# Nanobody side chains at the surface of ribonuclease P protein component 1

The target is ribonuclease P protein component 1 from *Acidiplasma*, a subunit of the enzyme that matures tRNA 5′ ends. The sequence may represent only one domain.

Target sequence: MINNDIYLQEFIGNYIEVISSSNNNNIGLHGYVVDETKNTLIIDHSGKQKVVPKAYSKFRIWISGNPYDLEGSLIIMKPEDRTKEKKKIFKKLRRND

Starting nanobody: EVQLVESGGGLVQPGGSLRLSCAASGVTFSSNIMGWFRQAPGKGREFVATHSIRISGERTNYADSVKGRFTISRDNAGNSVYLQMNSLRAEDTAVYYCLFIKFLDPNYESLDNYWGQGTQVTVSS

Co-folded model of the target and the binder:
Amino acid sequence: MINNDIYLQEFIGNYIEVISSSNNNNIGLHGYVVDETKNTLIIDHSGKQKVVPKAYSKFRIWISGNPYDLEGSLIIMKPEDRTKEKKKIFKKLRRND
Amino acid sequence: EVQLVESGGGLVQPGGSLRLSCAASGVTFSSNIMGWFRQAPGKGREFVATHSIRISGERTNYADSVKGRFTISRDNAGNSVYLQMNSLRAEDTAVYYCLFIKFLDPNYESLDNYWGQGTQVTVSS
């Protein structure tokens, strides 16, 4: 299990599901992540790509067949920054929340 | 309007190689994603590979089942995507679909997506 390390992983190409969201219309959206921005994930949902906000959302992502839950508020950053500044960024986001 | 034409499928022996091509027409290229999904009989469509062109650069990603065997690439103009498939196995047998994602705004808040009609890959001795 890679608890805190999951926040440093590449999300593109992995299967994801929105398990909680302030926008009820987003709950249950699932599919493969095809891109990531600072504020959003783009997922392929049944052949249609959807833009899903990271804020106020919880995700379940499958990496190498294992599910992990992600807090969307902890990943509001560019993907290149998220994977580059491991402990510092994650610790700051965790404690400032 | 974006149109996608796939080619390169066929019958190949286990361990063999194929190269798929997908040509996009009617595109303007800023940030976009091209890629490949596949669907075997009786199964859902599954992710194979993507190539993203972003303001910050280019990124590729692969399904775990194809890493090290498949390589995605683009031509210099960026309007064609290729999938080089090496060390093919029977489980790679599927219809392979080209995907193109066009972003409608610079903040990636709206998109259109386009699928090709598919090309059959059969790996059999």
């Amino acid at each position: 299990m890679i608890n805190n390390d999951i926040y440093l992983q590449e999300f593109i190409g992995n299967y994801i599901e929105v398990i909680s969201s302030s926008n009820n219309n987003n709950i249950g959206l699932h599919g493969y992540v095809v891109d990531e921005t600072k504020n959003t994930l783009i997922i392929d949902h049944s052949g249609k790509q959807k833009v899903v906000p990271k804020a106020y959302s919880k995700f379940r992502i499958w990496i190498s067949g294992n599910p992990y839950d992600l807090e969307g508020s902890l990943i509001i950053m560019k993907p290149e920054d998220r994977t580059k500044e491991k402990k510092k960024i994650f610790k700051k986001l965790r404690r400032n929340d | 309007e974006v149109q996608l034409v796939e080619s390169g499928g066929g019958l190949v022996q286990p361990g063999g190689s194929l190269r798929l091509s997908c040509a996009a027409s009617g595109v303007t290229f800023s940030s976009n994603i091209m890629g490949w999904f596949r669907q075997a009989p009786g199964k859902g469509r599954e992710f194979v590979a993507t190539h993203s062109i972003r303001i910050s650069g280019e990124r590729t990603n692969y399904a775990d089942s194809v890493k090290g065997r498949f390589t995605i690439s683009r031509d210099n103009a960026g309007n064609s995507v290729y999938l080089q498939m090496n060390s093919l196995r029977a489980e790679d047998t599927a219809v392979y679909y080209c995907l193109f994602i066009k972003f409608l705004d610079p903040n990636y808040e709206s998109l259109d997506n386009y699928w090709g009609q598919g090309t059959q890959v059969t790996v059999s001795s």

The site lies mainly on strands carrying the target's Tyr32 to Glu36, Ile42, Asp44, Gln49 and Val51. Loop residues, including Glu10, Ile12, Thr37 and Gly47, and helical Pro79 and Glu80 complete it. Numbering is sequential along each chain and follows no antibody scheme.

All structures and binding outcomes here are computed, and none comes from an assay. Each mutant is built from and compared with the current lead, initially the starting nanobody.

## 1. Leu111→Ile

With Leu111→Ile in the binder's CDR3, predicted binding is much stronger, and the mutant becomes the current lead. Both isomers rest against the target's Ile42, Gln49 and Val51, while binder Asn113 loses a hydrogen bond to the backbone of target Gly47. Isoleucine's β-branched shape may fit this largely hydrophobic patch better, but the contacts alone do not explain the gain.

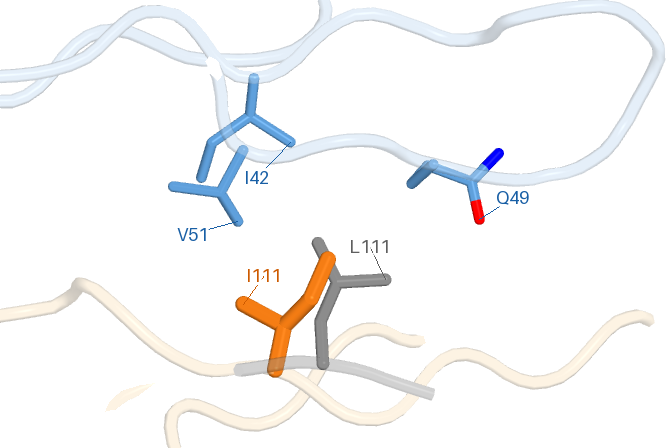
Leu111→Ile beside target Ile42, Gln49 and Val51, with the old side chain gray, the new one orange and target residues blue. These views use one predicted model apiece and draw its polar contacts as dashes; the discussion ignores those that don't recur across predictions.

## 2. Ser52→Gly + Phe103→Trp

Ser52→Gly + Phe103→Trp scores about level with the current lead and is not retained. Glycine gives up the CDR2 serine's hydrogen bond to target Asp35, while the larger CDR3 ring reaches target Thr37 as well as Ile42. Elsewhere, binder Asn61 gains a hydrogen bond to target Glu10, and binder Ile111 leaves Ile42. Gains and losses may cancel.

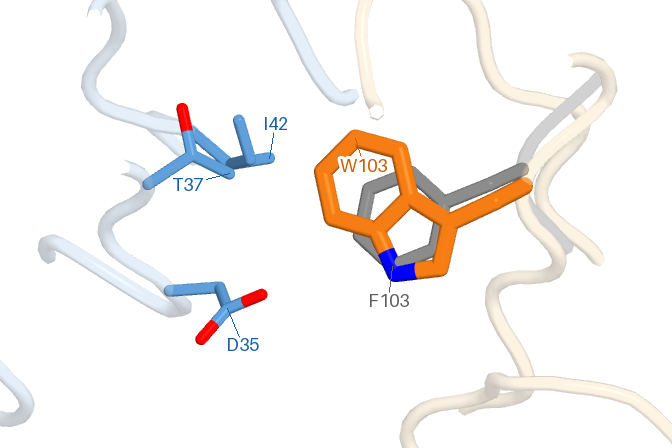
Phe103→Trp with target Asp35, Thr37 and Ile42.

## 3. Ile101→Pro

Ile101→Pro makes predicted binding much weaker and is discarded. In the current lead, this CDR3 isoleucine lies against target Gln49; the mutant has no reliable modelled placement. Proline offers less reach and restricts the backbone, so it may distort the loop.

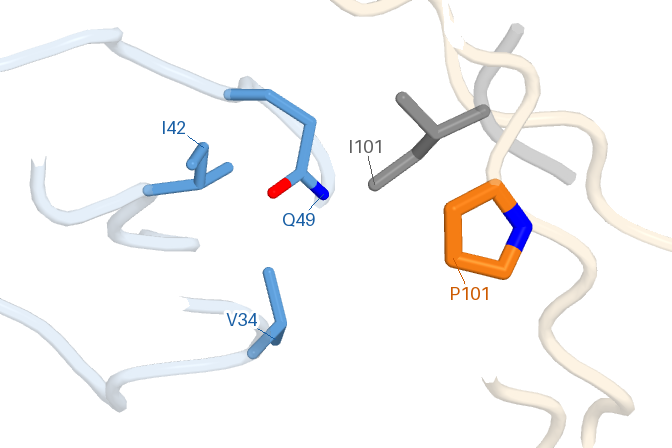
Ile101→Pro with target Val34, Ile42 and Gln49.

## 4. Tyr108→Phe + Ile111→Tyr

The CDR3 pair Tyr108→Phe + Ile111→Tyr is far inferior by the score and is dropped. The first edit removes a hydroxyl from the ring touching target Thr37. The second puts a bulky ring where isoleucine meets target Ile42, Gln49 and Val51. Crowding is plausible, but without a dependable model of the complex, neither edit can be singled out.

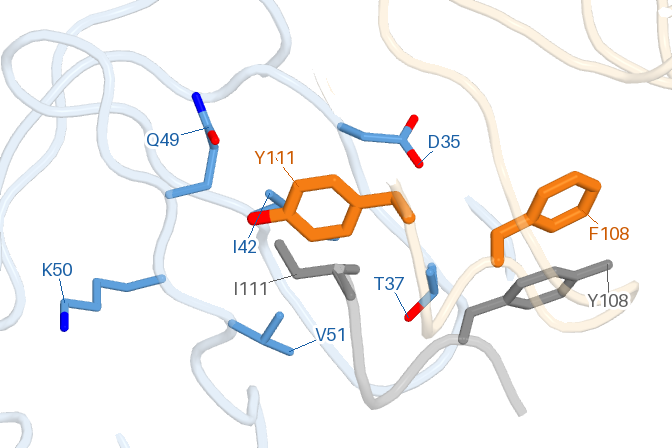
Ile111→Tyr and Tyr108→Phe with target residues including Thr37, Ile42, Gln49 and Val51.

## 5. Thr50→Tyr + Glu109→Arg

Predicted binding weakens sharply with Thr50→Tyr + Glu109→Arg, so the current lead stands. Thr50, in CDR2, hydrogen-bonds to the backbone of target Val34, a close approach that tyrosine may be too large to reproduce. Glu109, in CDR3, only grazes target Asn39 and Val51, and arginine reverses its charge. The mutant's orientation is uncertain, as is each edit's contribution.

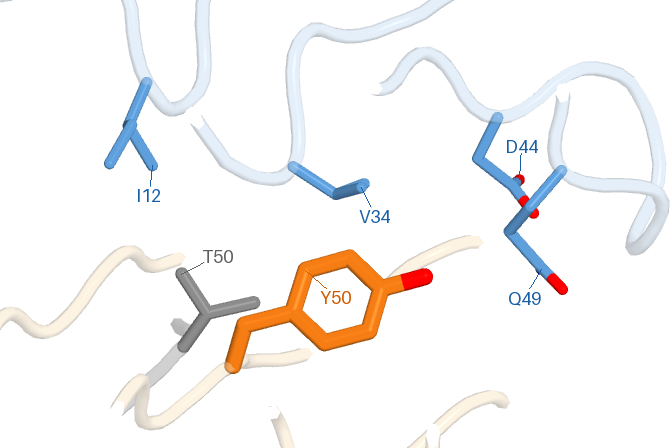
Thr50→Tyr with target Ile12, Val34, Asp44 and Gln49.

## 6. Ile33→Leu + Asn113→Phe

Ile33→Leu + Asn113→Phe scores far below the current lead and is set aside. Ile33, in CDR1, rests on target Asp35, while Asn113, in CDR3, lies against target Gln49 and hydrogen-bonds to it. Phenylalanine's side chain cannot make that bond, and leucine shifts the branching at position 33. Either could explain why no convincing complex emerges.

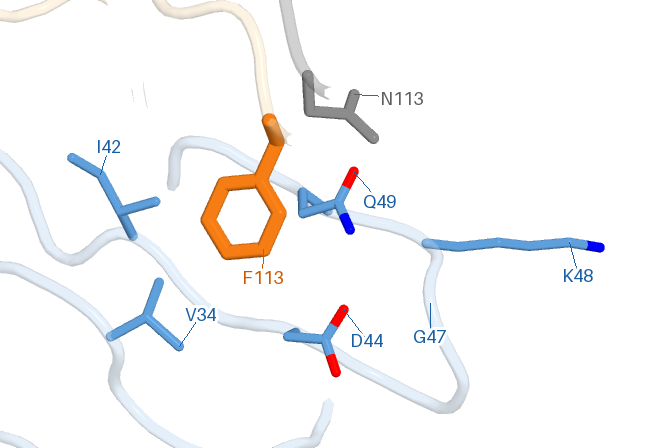
Asn113→Phe with nearby target residues including Asp44, Gly47 and Gln49.

## 7. Arg54→Pro

For Arg54→Pro, predicted binding is far weaker, and the edit is not kept. The CDR2 arginine forms a salt bridge with target Asp35 and a hydrogen bond to the backbone of target Glu36. Proline has no hydrogen-bond donor and may also bend the loop, which could account for its uncertain docking.

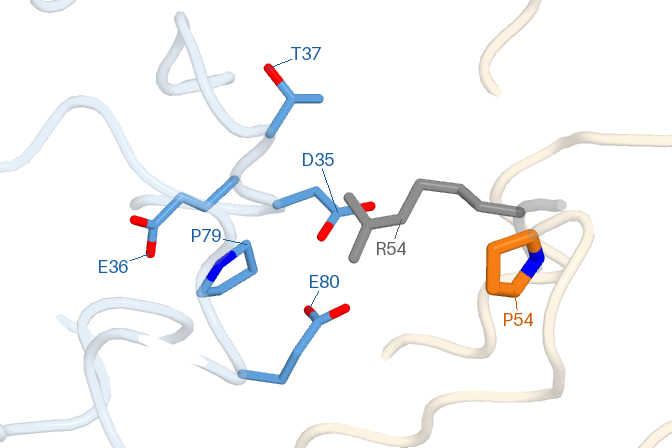
Arg54→Pro with target residues including Asp35, Glu36 and Glu80.

## 8. Ser52→Asp + Tyr108→His

Ser52→Asp + Tyr108→His proves greatly inferior by the score and is abandoned. The mutant cannot be placed with confidence. Aspartate replaces a hydrogen-bond partner of target Asp35 with a like charge, suggesting repulsion. Histidine meanwhile offers target Thr37 a smaller, more polar ring, and the effects cannot be separated.

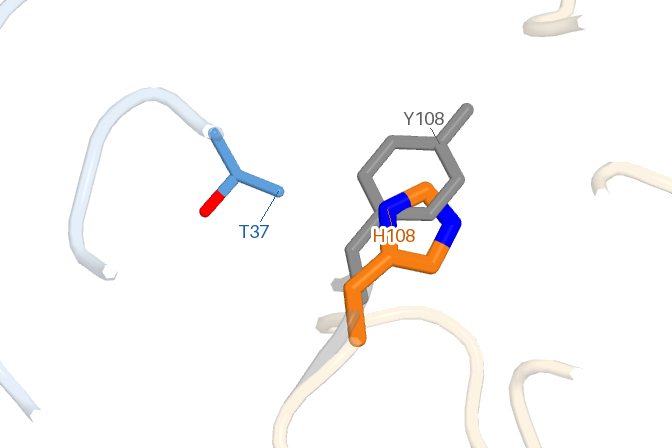
Tyr108→His beside target Thr37, with the mutant laid onto the earlier design's pose.

## 9. Ser52→Tyr

Ser52→Tyr alone greatly weakens predicted binding and is not adopted. Tyrosine retains a hydroxyl but holds it much farther from the backbone than the serine that bonds to target Asp35. No trustworthy arrangement results. Since glycine is tolerated in mutant 2, excess bulk is a likelier cause than the loss of that bond.

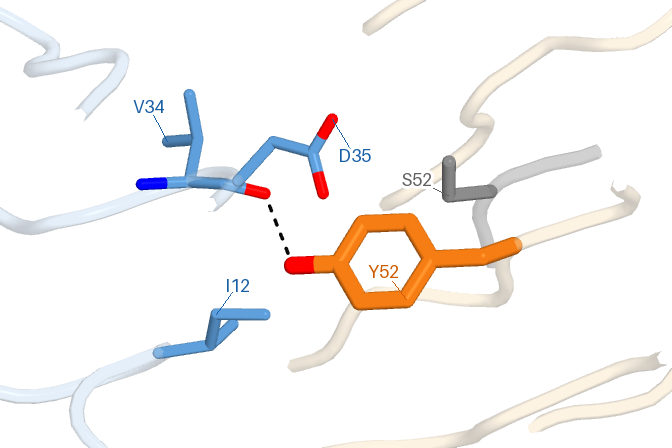
Ser52→Tyr with target Ile12, Val34 and Asp35.

## 10. Glu109→Thr

Glu109→Thr leaves predicted binding essentially unchanged, and the current lead keeps its glutamate. The old side chain brushes target Asn39 and Val51, the new one only Val51. This peripheral position appears not to need a negative charge.

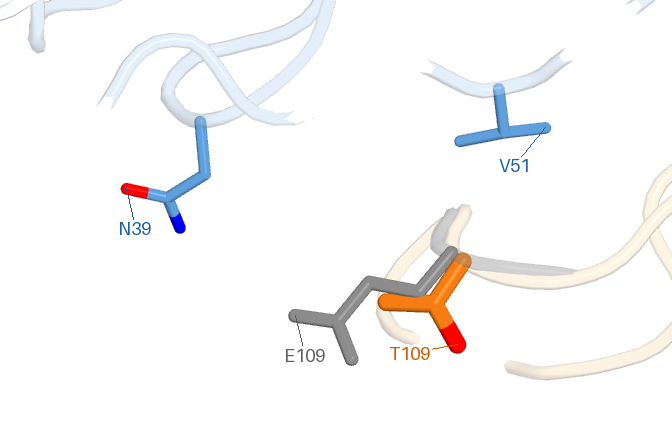
Glu109→Thr with target Asn39 and Val51.

## 11. Leu99→Lys + Tyr108→His

With Leu99→Lys + Tyr108→His, the score is far inferior, and neither CDR3 edit carries forward. Lysine brings a charge to where leucine lies against target Gln49, and histidine again replaces the ring on target Thr37. The binding geometry is unresolved. His108 is shared with mutant 8, making it a suspect, although it is never tested alone.

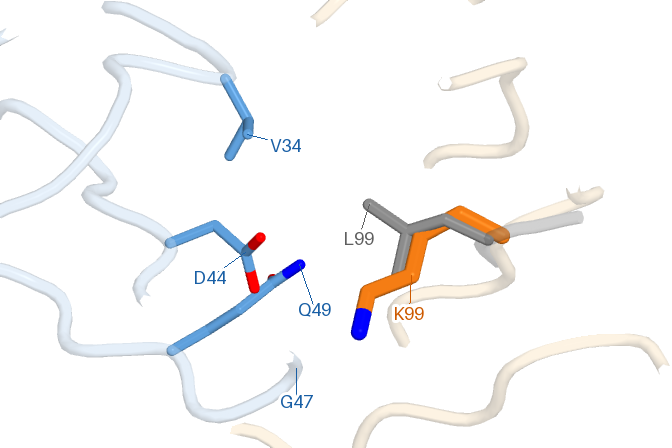
Leu99→Lys with target Val34, Asp44, Gly47 and Gln49.

## 12. Arg54→Asn + Ile111→Pro

Arg54→Asn + Ile111→Pro gives much weaker predicted binding and is rejected. Neutral asparagine cannot form arginine's salt bridge to target Asp35, though it can donate hydrogen bonds. Proline may kink CDR3 and withdraw it from target Ile42, Gln49 and Val51. With no credible model of the pair bound together, the cause remains open.

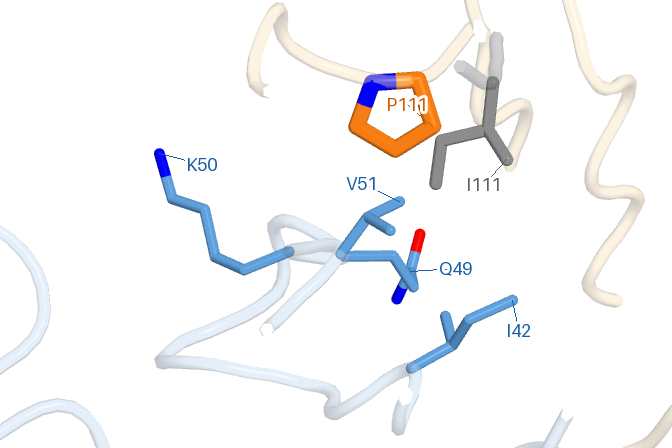
Ile111→Pro near target Ile42, Gln49 and Val51, with the mutant laid onto the earlier design's pose.

## 13. Arg59→Lys + Phe103→Asn

The current lead is far superior by the score to Arg59→Lys + Phe103→Asn, and stays in place. Arg59, in CDR2, forms a salt bridge with target Glu10 and rests on target Pro79; lysine keeps the charge but lacks the flat guanidinium group. Asparagine removes the aromatic surface covering target Ile42. Either loss might leave the mutant without a well-defined position.

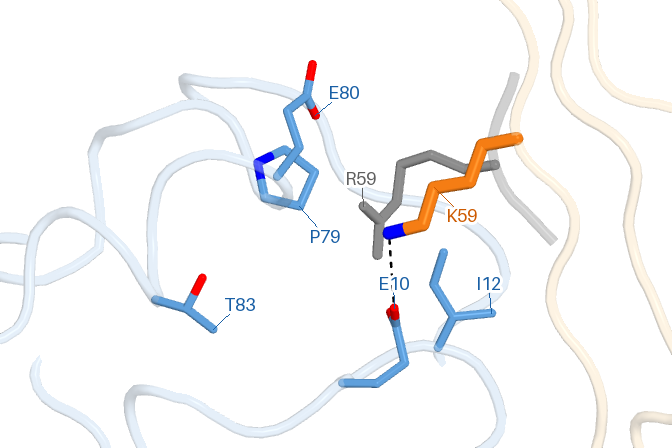
Arg59→Lys with target residues including Glu10, Ile12 and Pro79.

## 14. Ile33→Phe

Predicted binding is much weaker for Ile33→Phe, which goes no further. Isoleucine fits against target Asp35, whereas the phenylalanine mutant finds no reliable fit. Together with the leucine in mutant 6, this suggests that the position is sensitive to shape, though only phenylalanine is tested in isolation.

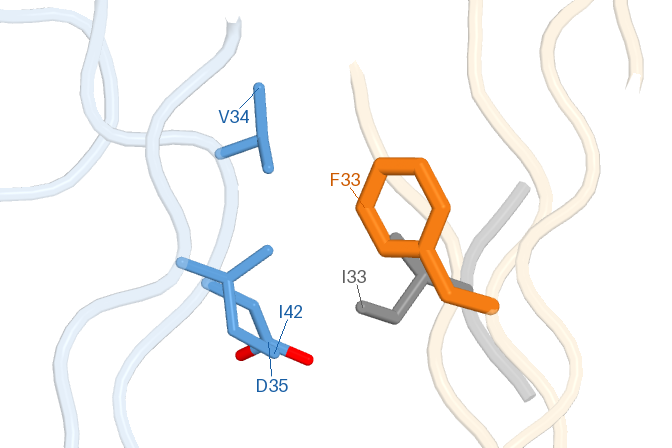
Ile33→Phe with target Val34, Asp35 and Ile42.

## 15. Phe103→Tyr

Phe103→Tyr strengthens predicted binding and becomes part of the current lead, alongside Ile111. The ring still covers target Ile42, and the residue now hydrogen-bonds to target Asp35, although binder Ile111 loses its contact with Ile42. The added hydroxyl probably explains the gain, since tyrosine suits a spot where a hydrophobic side chain adjoins a carboxylate.

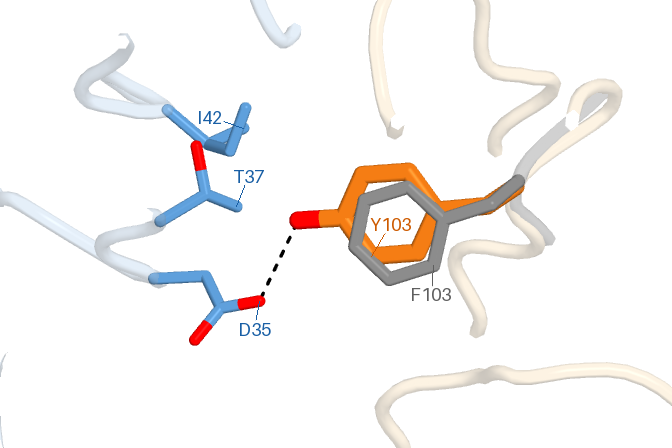
Phe103→Tyr with target Asp35, Thr37 and Ile42.

## 16. Leu99→Val + Asn113→Arg

Leu99→Val + Asn113→Arg is inferior by a wide margin in the score and is not taken forward. Both original residues touch target Gln49, with Asn113 also hydrogen-bonding to it. Valine may be too short to reach, or arginine too long to fit, but the modelled complex is too uncertain to decide.

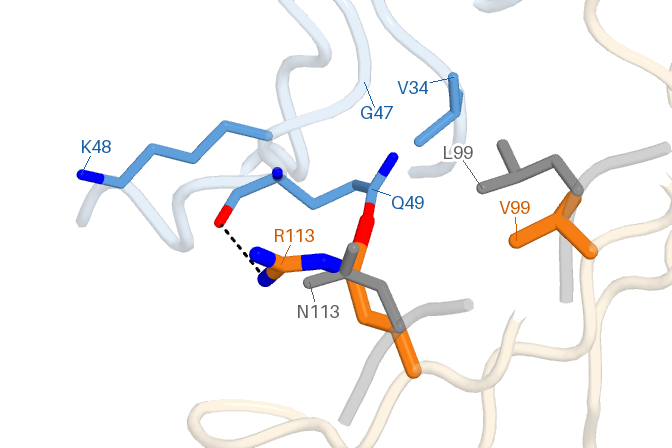
Asn113→Arg and Leu99→Val with target Val34, Gly47, Lys48 and Gln49.

## 17. Arg54→His + Asn113→Ser

With Arg54→His + Asn113→Ser, predicted binding is stronger, and both edits join the current lead. Histidine hydrogen-bonds to target Asp35, replacing the salt bridge and giving up the bond to the Glu36 backbone. Serine preserves asparagine's hydrogen bond and packing with target Gln49. Binder Ser56 also gains a hydrogen bond to target Glu80, perhaps because CDR2 settles differently. Neither edit can take individual credit, but the salt bridge appears dispensable here.

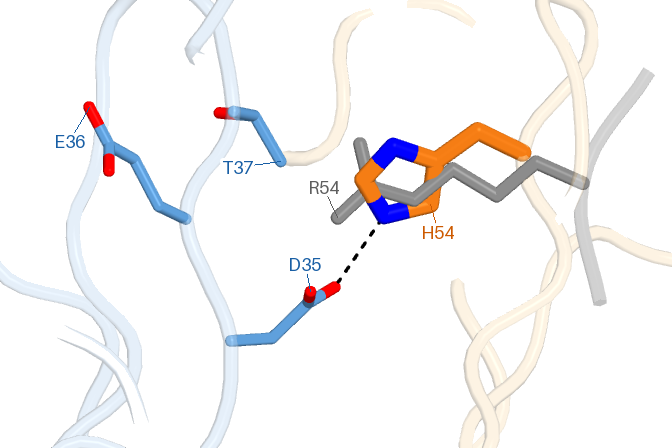
Arg54→His with target Asp35, Glu36 and Thr37.

## The resulting design

Mutant 17 is the best design overall, carrying Arg54→His + Phe103→Tyr + Leu111→Ile + Asn113→Ser. Its predicted binding is much stronger than that of the starting nanobody, and its interface is modelled with confidence.

Final sequence: EVQLVESGGGLVQPGGSLRLSCAASGVTFSSNIMGWFRQAPGKGREFVATHSIHISGERTNYADSVKGRFTISRDNAGNSVYLQMNSLRAEDTAVYYCLFIKYLDPNYESIDSYWGQGTQVTVSS

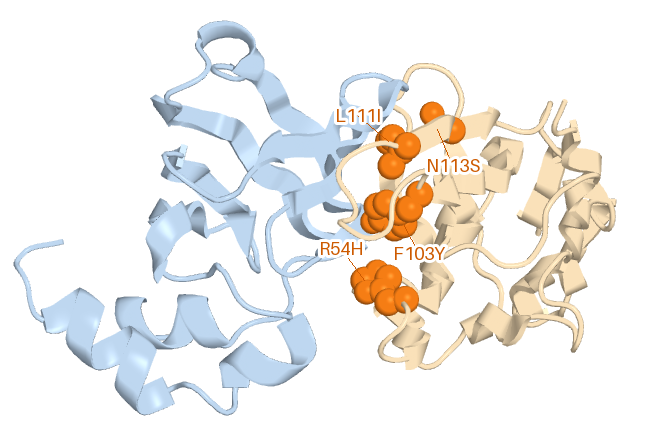
The final complex, with the target pale blue, the binder pale orange and side chains that differ from the start as orange spheres.

## What the target wants from a binder

Around target Asp35, the predictions favor neutral or weakly basic hydrogen-bond donors at binder positions 54 and 103, with isoleucine at 33 and a small residue at 52. Tyr103 also supplies an aromatic face for target Ile42. Around target Gln49, they favor aliphatic Leu99, Ile101 and Ile111, the last also meeting target Val51, and a compact polar residue at 113.

The binder also retains Arg59 against target Glu10 and Pro79, Tyr108 on Thr37, and Thr50. Its framework residues Phe37 and Phe47 cover target Tyr32, and Trp115 meets target Gly47, although these are never varied. Position 109 appears to contribute little.

The predictions disfavor proline at binder positions 54 and 101 and large rings at 33 and 52. Paired edits suggest, less firmly, avoiding bulk at 50, 111 and 113, an acid at 52 and histidine at 108. Overall, they favor modest changes that preserve close packing and offer the target's polar groups a hydrogen-bond partner.